# Mutating a nanobody against a DUSAM domain-containing protein

The binder, a nanobody, covers a helical surface of a DUSAM domain-containing protein from Archangiaceae. Aromatic and aliphatic side chains share this surface with arginines and other polar residues. All structures and binding outcomes here are computed predictions, not measurements.

Target sequence: MRALLRRTAPTAAINEAETEEALKSPEGAEALMGMVLSRFRESARRFLNSMYRMTSLRDSGDIEGACQQMCDVLAVEVVPRFRQAAEEQLKGLK

Starting nanobody: QVQLQESGGGLVQPGGSLRLSCAASGTTYSLFLMGWYRQAPGKERELVASIAGIFVTKYAESVEGRFTISRDNVKNTLYLQMNSLKPEDTAMYYCRDQQTNSWGQGTQVTVSS

The predicted pose of the binder on its target:
């Protein structure tokens, strides 16, 4: 459990100091797991919603509006996997 | 680099069902950020179903409640279960890895009486 949380917390933008403090107790480890899952769910929902808006705008010919959808993701997204995905979508539009 | 191959398309009557598969192969990747797109003649590719991780999914309004996206990490395969098919679902269906912008070659679904 602890090794898994050490590997996954950075992917949810939780730093090493926060991770190690949480892992000092079973209650902290449980809370860290919940935070990791909640951040991934929030980031996943944001990205998927933005993909639908982007695709719709591109289909209507509004390429700048489509790009803006991914720019809006990057303005608030801290989870590296979803930042990288948004950047890749922008490359595909430009 | 991910290579994607769709299968499971075909001719089906209205109200029928099909299950599409997308087999993934390559040197580096899980199927974490995936989508199913469709393209009818003369139209742009439409995103109809998407999945992030194991359980976060989203569907186009036109297919919500009828289509289900899922994946099997052991088989490294993405699925689209399509129920209650309508003639307007007729299209070439593509899977896409949205992390890398890789596309499959497509599988044809034709819904007609």
């Amino acid at each position: 459990m602890r090794a898994l949380l050490r590997r996954t917390a950075p992917t949810a933008a939780i730093n090493e100091a926060e991770t190690e403090e949480a892992l000092k107790s079973p209650e902290g480890a449980e809370a860290l797991m919940g935070m990791v899952l909640s951040r991934f769910r929030e980031s996943a929902r944001r990205f998927l919603n933005s993909m639908y808006r982007m695709t719709s705008l591109r289909d209507s010919g509004d390429i700048e509006g489509a790009c803006q959808q991914m720019c809006d993701v990057l303005a608030v997204e801290v989870v590296p996997r979803f930042r990288q995905a948004a950047e890749e979508q922008l490359k595909g539009l430009k | 680099q991910v290579q994607l191959q769709e299968s499971g398309g075909g001719l089906v009557q209205p109200g029928g069902s099909l299950r599409l598969s997308c087999a993934a192969s390559g040197t580096t990747y899980s199927l974490f950020l995936m989508g199913w797109y469709r393209q009818a003649p003369g139209k742009e590719r439409e995103l109809v179903a998407s999945i992030a991780g194991i359980f976060v999914t989203k569907y186009a309004e036109s297919v919500e409640g009828r289509f289900t996206i899922s994946r099997d990490n052991v088989k490294n395969t993405l699925y689209l279960q399509m129920n209650s098919l309508k003639p307007e679902d007729t299209a070439m269906y593509y899977c896409r890895d949205q992390q890398t912008n890789s596309w499959g070659q497509g599988t044809q679904v034709t819904v007609s009486s």

Numbering is sequential along each chain and follows no antibody scheme. The binder's CDR1 lies against target F40, F47, R81 and F82, its CDR2 follows the helix from R41 to Y52, and its CDR3 reaches M51, R81, E88 and Q89. Each variant is built on and compared with the reference, the best design so far.

## K58→R

The K58→R variant, modelled with the target, seems no different as a binder. In CDR2, lysine and arginine both rest against target L48, N49 and Y52 and hydrogen-bond to N49. A backbone hydrogen bond to Y52 and a few neighbouring contacts disappear without evident cost. The reference keeps lysine.

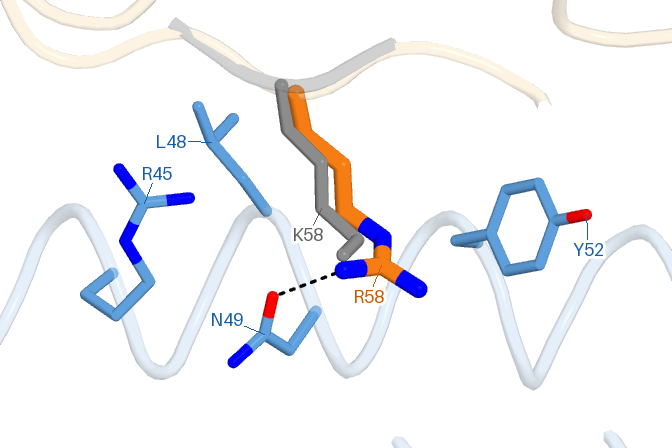
K58→R near target R45, L48, N49 and Y52, with the old side chain gray, the new one orange and target residues blue. Each close-up shows one of several predicted models, with close polar atoms joined by dashes; some don't hold up in repeat predictions, and the text doesn't count them.

## Q98→M

Introduced into CDR3, Q98→M is predicted to improve binding. Both residues touch target M51 and form a backbone hydrogen bond to Q89, while binder S50 gains packing and another hydrogen bond with target Y52. Replacing a polar amide with a flexible thioether probably suits the nonpolar M51. This variant becomes the reference.

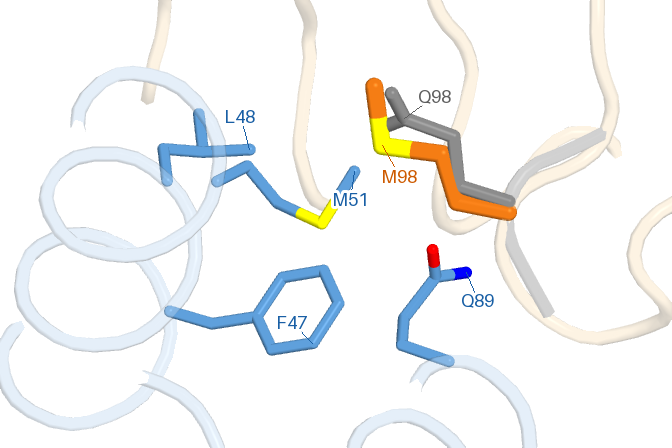
Q98→M with target F47, L48, M51 and Q89.

## F55→I

The binder with F55→I is predicted to match the reference. This CDR2 phenylalanine only grazes target R41, and isoleucine makes no lasting contact, so there seems little to lose. Phenylalanine stays.

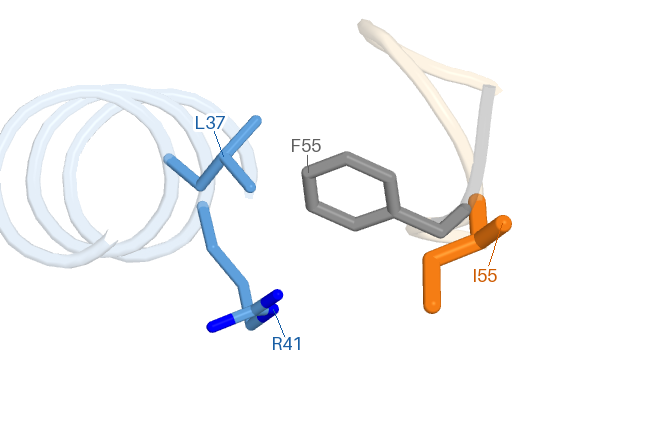
F55→I near target L37 and R41.

## T57→L

Modelled in the complex, the T57→L variant appears neither stronger nor weaker. Threonine, in CDR2, has a backbone hydrogen bond to target R45, whereas leucine lacks it and merely brushes L48. That bond looks dispensable, but leucine adds little and is not kept.

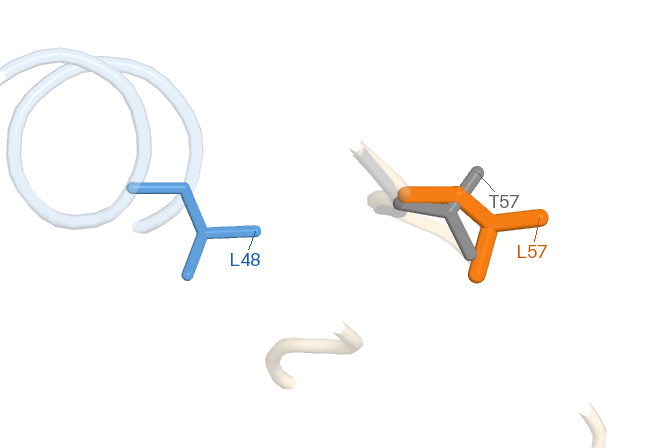
T57→L beside target L48.

## S30→R

In CDR1, S30→R has no predicted effect on binding. Serine sits at the fringe of target R81, and arginine finds no stable partner. The longer side chain presumably avoids the like charge by pointing into solvent. Serine remains.

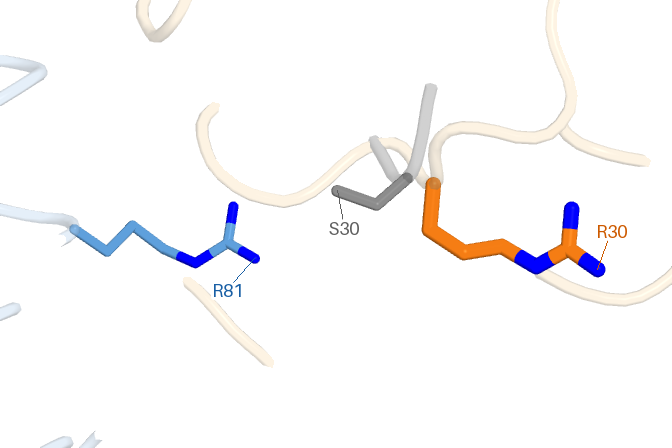
S30→R near target R81.

## S30→D

The binder with S30→D is expected to perform like the reference. Aspartate turns serine's faint contact with target R81 into a salt bridge. At an exposed edge, such pairing may only repay the cost of displacing water from the two charges. The mutation is set aside.

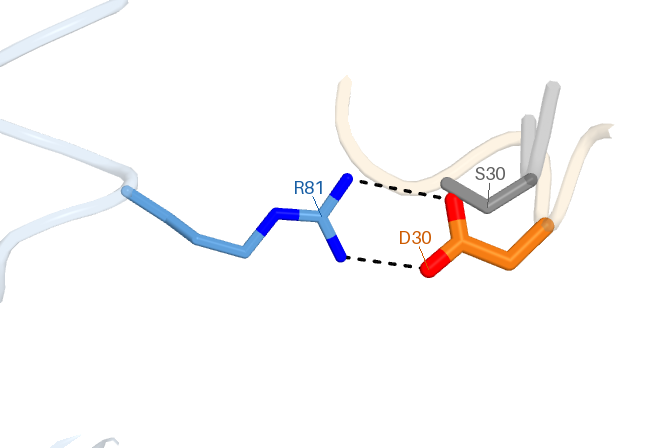
S30→D beside target R81.

## F55→Y

The modelled F55→Y variant is seemingly an equivalent binder. The marginal contact with target R41 fades, and the added hydroxyl finds no steady partner on the target. The reference is unchanged.

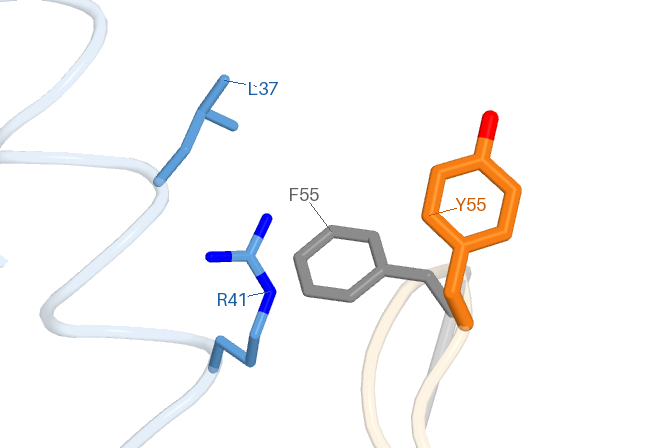
F55→Y near target L37 and R41.

## V56→T

Placed in CDR2, V56→T leaves predicted binding about the same. Valine lies against target R41, A44 and R45, and the similarly shaped threonine keeps the latter two. Binder K58 also comes close to the like-charged R45. The site apparently tolerates a polar group, but valine is retained.

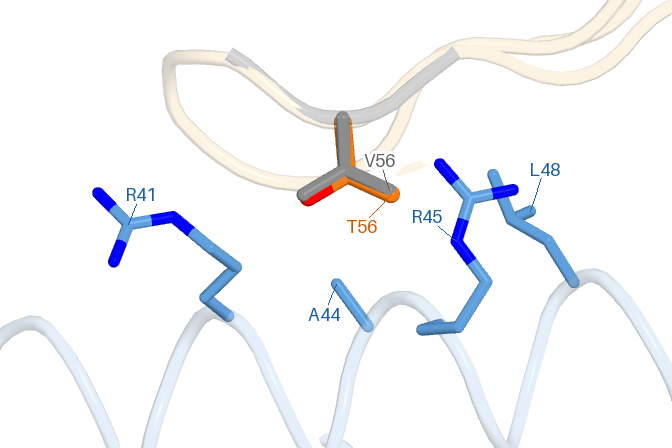
V56→T with target R41, A44, R45 and L48.

## L33→R

The binder with L33→R is predicted to fall far short of the reference. This CDR1 leucine nestles against target F47 and F82. With arginine, no reliable binding arrangement emerges, so its contacts cannot be read. Burying a charge against that hydrophobic patch is the likely problem, and leucine stays.

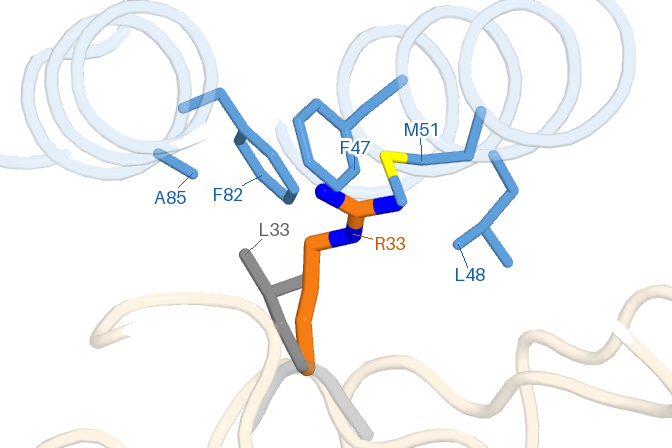
L33→R, overlaid on the reference's pose, with target F47, L48, M51, F82 and A85.

## L33→M

In the modelled complex, the L33→M variant seems to bind about as well as the reference. Methionine preserves the contacts with target F47 and F82 and extends to R81 and A85. A flexible, nonpolar chain appears to fit, though its extra reach brings no gain. It is not adopted.

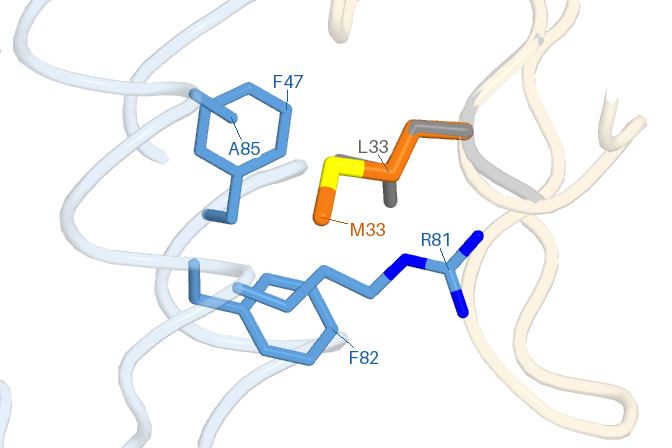
L33→M with target F47, R81, F82 and A85.

## F55→W

Introducing F55→W makes no appreciable difference to predicted binding. Where phenylalanine skims target R41, the larger indole leans on both F40 and R41, and binder V56 reaches target L48. Binder F32 loses its contact with F40, however, so the changes may cancel. Phenylalanine stays.

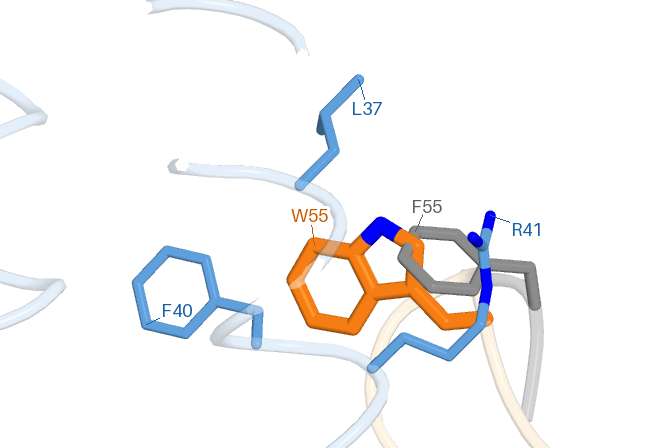
F55→W with target L37, F40 and R41.

## L33→F

The binder with L33→F is predicted to underperform the reference by a wide margin. Phenylalanine keeps leucine's partners, target F47 and F82, and adds R81 and A85, while binder F32 parts from target F40. Methionine reaches the same residues without penalty, so the rigid, bulky ring is probably a poor fit. The mutation is dropped.

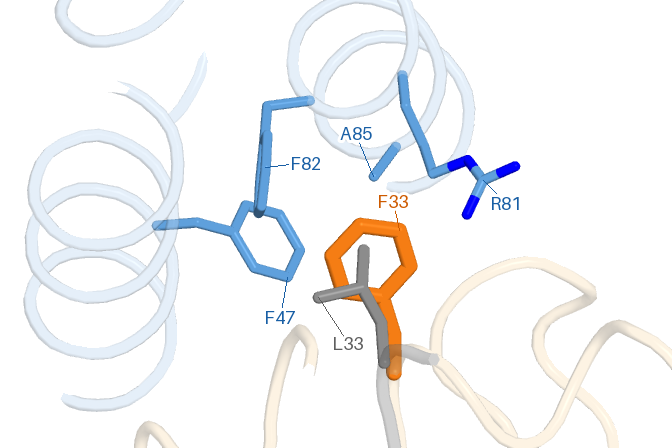
L33→F with target F47, R81, F82 and A85.

## L33→D

The L33→D variant, as modelled, seems a far weaker binder. Leucine's packing against target F47 and F82 gives way to a complex with no dependable pose. Together with the arginine result, this suggests that the patch rejects charge of either sign. Leucine is retained.

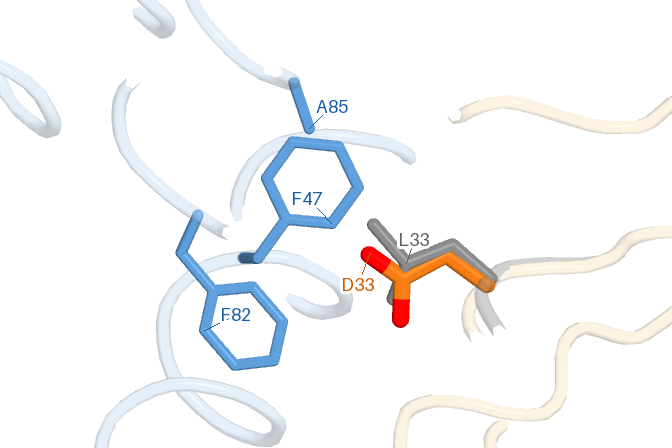
L33→D, overlaid on the reference's pose, with target F47, F82 and A85.

## Y59→W

In CDR2, Y59→W is predicted to impair binding severely. Tyrosine hardly meets target Y52, whereas tryptophan presses against L48, N49 and Y52, and several contacts form elsewhere. However, binder S50 loses its hydrogen bonds to Y52, and framework L47 separates from target M51. The larger ring may disturb an existing fit that matters more than the added contacts. Tyrosine stays.

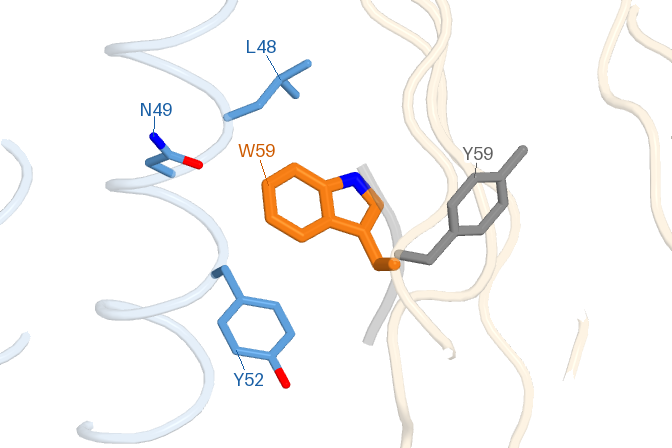
Y59→W with target L48, N49 and Y52.

## M98→V

The binder with M98→V is expected to trail the reference badly. Valine keeps methionine's contact with target M51 and backbone bond to Q89, and also touches F47. Yet binder N101 loses its hydrogen bonds to target Q89 and the E88 backbone, and binder S50 leaves target L48. A short side chain branched next to the backbone may shift CDR3 out of position. Methionine remains.

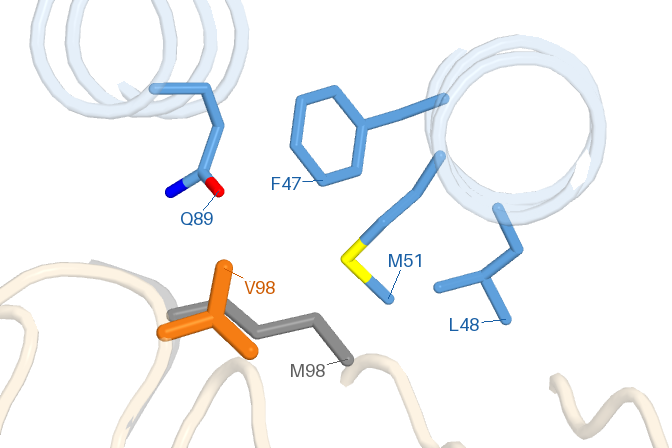
M98→V with target F47, L48, M51 and Q89.

## M98→F

Modelled with the target, the M98→F variant appears comparable to the reference. Like valine, phenylalanine adds target F47 to the contacts with M51 and Q89, but here the hydrogen bonds of binder N101 survive. Binder F32 loses target F40 with no net penalty. The site seems to accommodate a large hydrophobic group, though the reference keeps methionine.

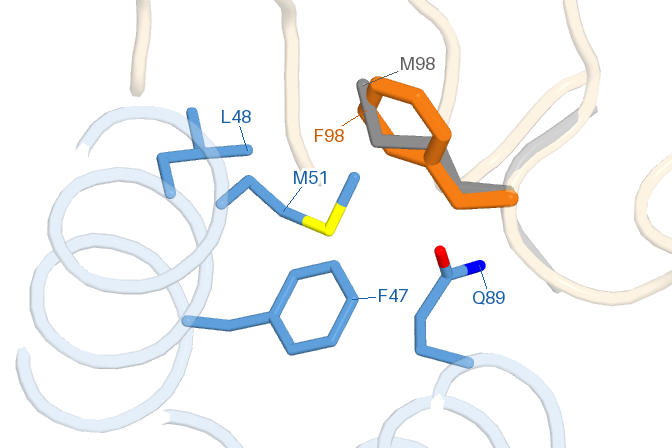
M98→F with target F47, L48, M51 and Q89.

## V56→E

When introduced into this binder, V56→E strengthens predicted binding. Glutamate keeps valine's contacts with target A44 and R45 and trades R41 for L48, while binder F55 settles against target L37 and F40. The nearby arginines may favor a negative charge, but no salt bridge appears, so the benefit could instead come from rearranged packing. This variant becomes the reference.

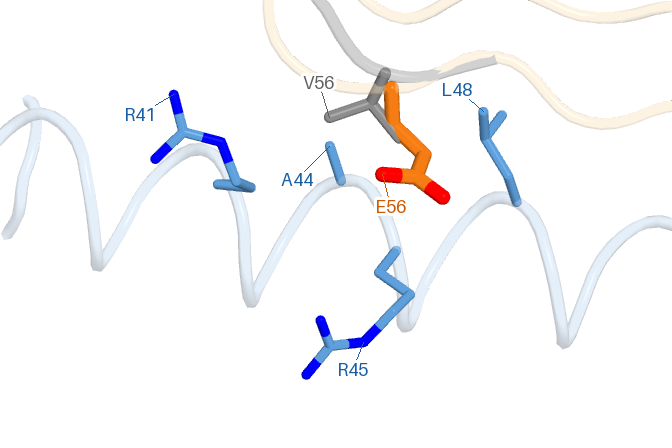
V56→E with target R41, A44, R45 and L48.

## The resulting design

The best design overall carries Q98→M and V56→E. It is predicted to bind far better than the starting nanobody, and its interface is modelled with confidence.

Final nanobody: QVQLQESGGGLVQPGGSLRLSCAASGTTYSLFLMGWYRQAPGKERELVASIAGIFETKYAESVEGRFTISRDNVKNTLYLQMNSLKPEDTAMYYCRDMQTNSWGQGTQVTVSS

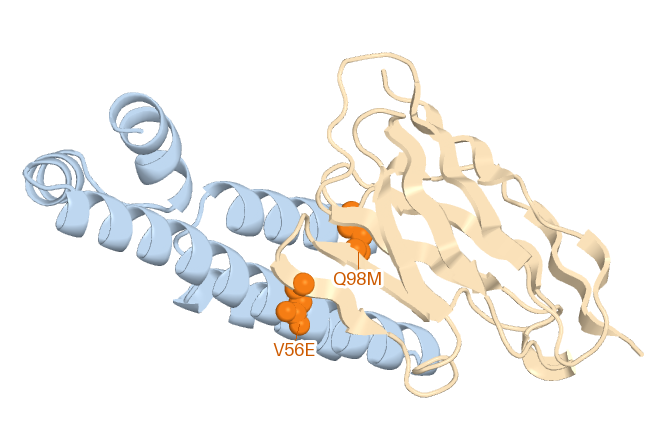
The final complex, with the target pale blue, the binder pale orange and the side chains at Q98→M and V56→E as orange spheres.

## What this target wants from a binder

The predictions favor a medium-sized, flexible hydrophobic residue, leucine or methionine, at binder position 33 against target F47 and F82, with binder F32 covering the adjacent F40, R81 and F82. At position 98, beside target M51, they favor methionine or phenylalanine, with binder N101 still hydrogen-bonded to target E88 and Q89.

Along the helix under CDR2, they favor glutamate at binder position 56, next to target A44, R45 and L48. Binder S50 and K58 supply hydrogen bonds to target Y52, and either lysine or arginine at 58 can engage target N49. Binder positions 30, 55 and 57 tolerate every replacement tried, although 55 is tested only before E56 is present and F55 packs more fully.

The predictions argue against a charge or a phenylalanine ring at binder position 33, valine at 98 and tryptophan at 59. Added contacts, even a salt bridge, do not by themselves improve modelled binding, and several poor variants gain contacts while disrupting those of their neighbours.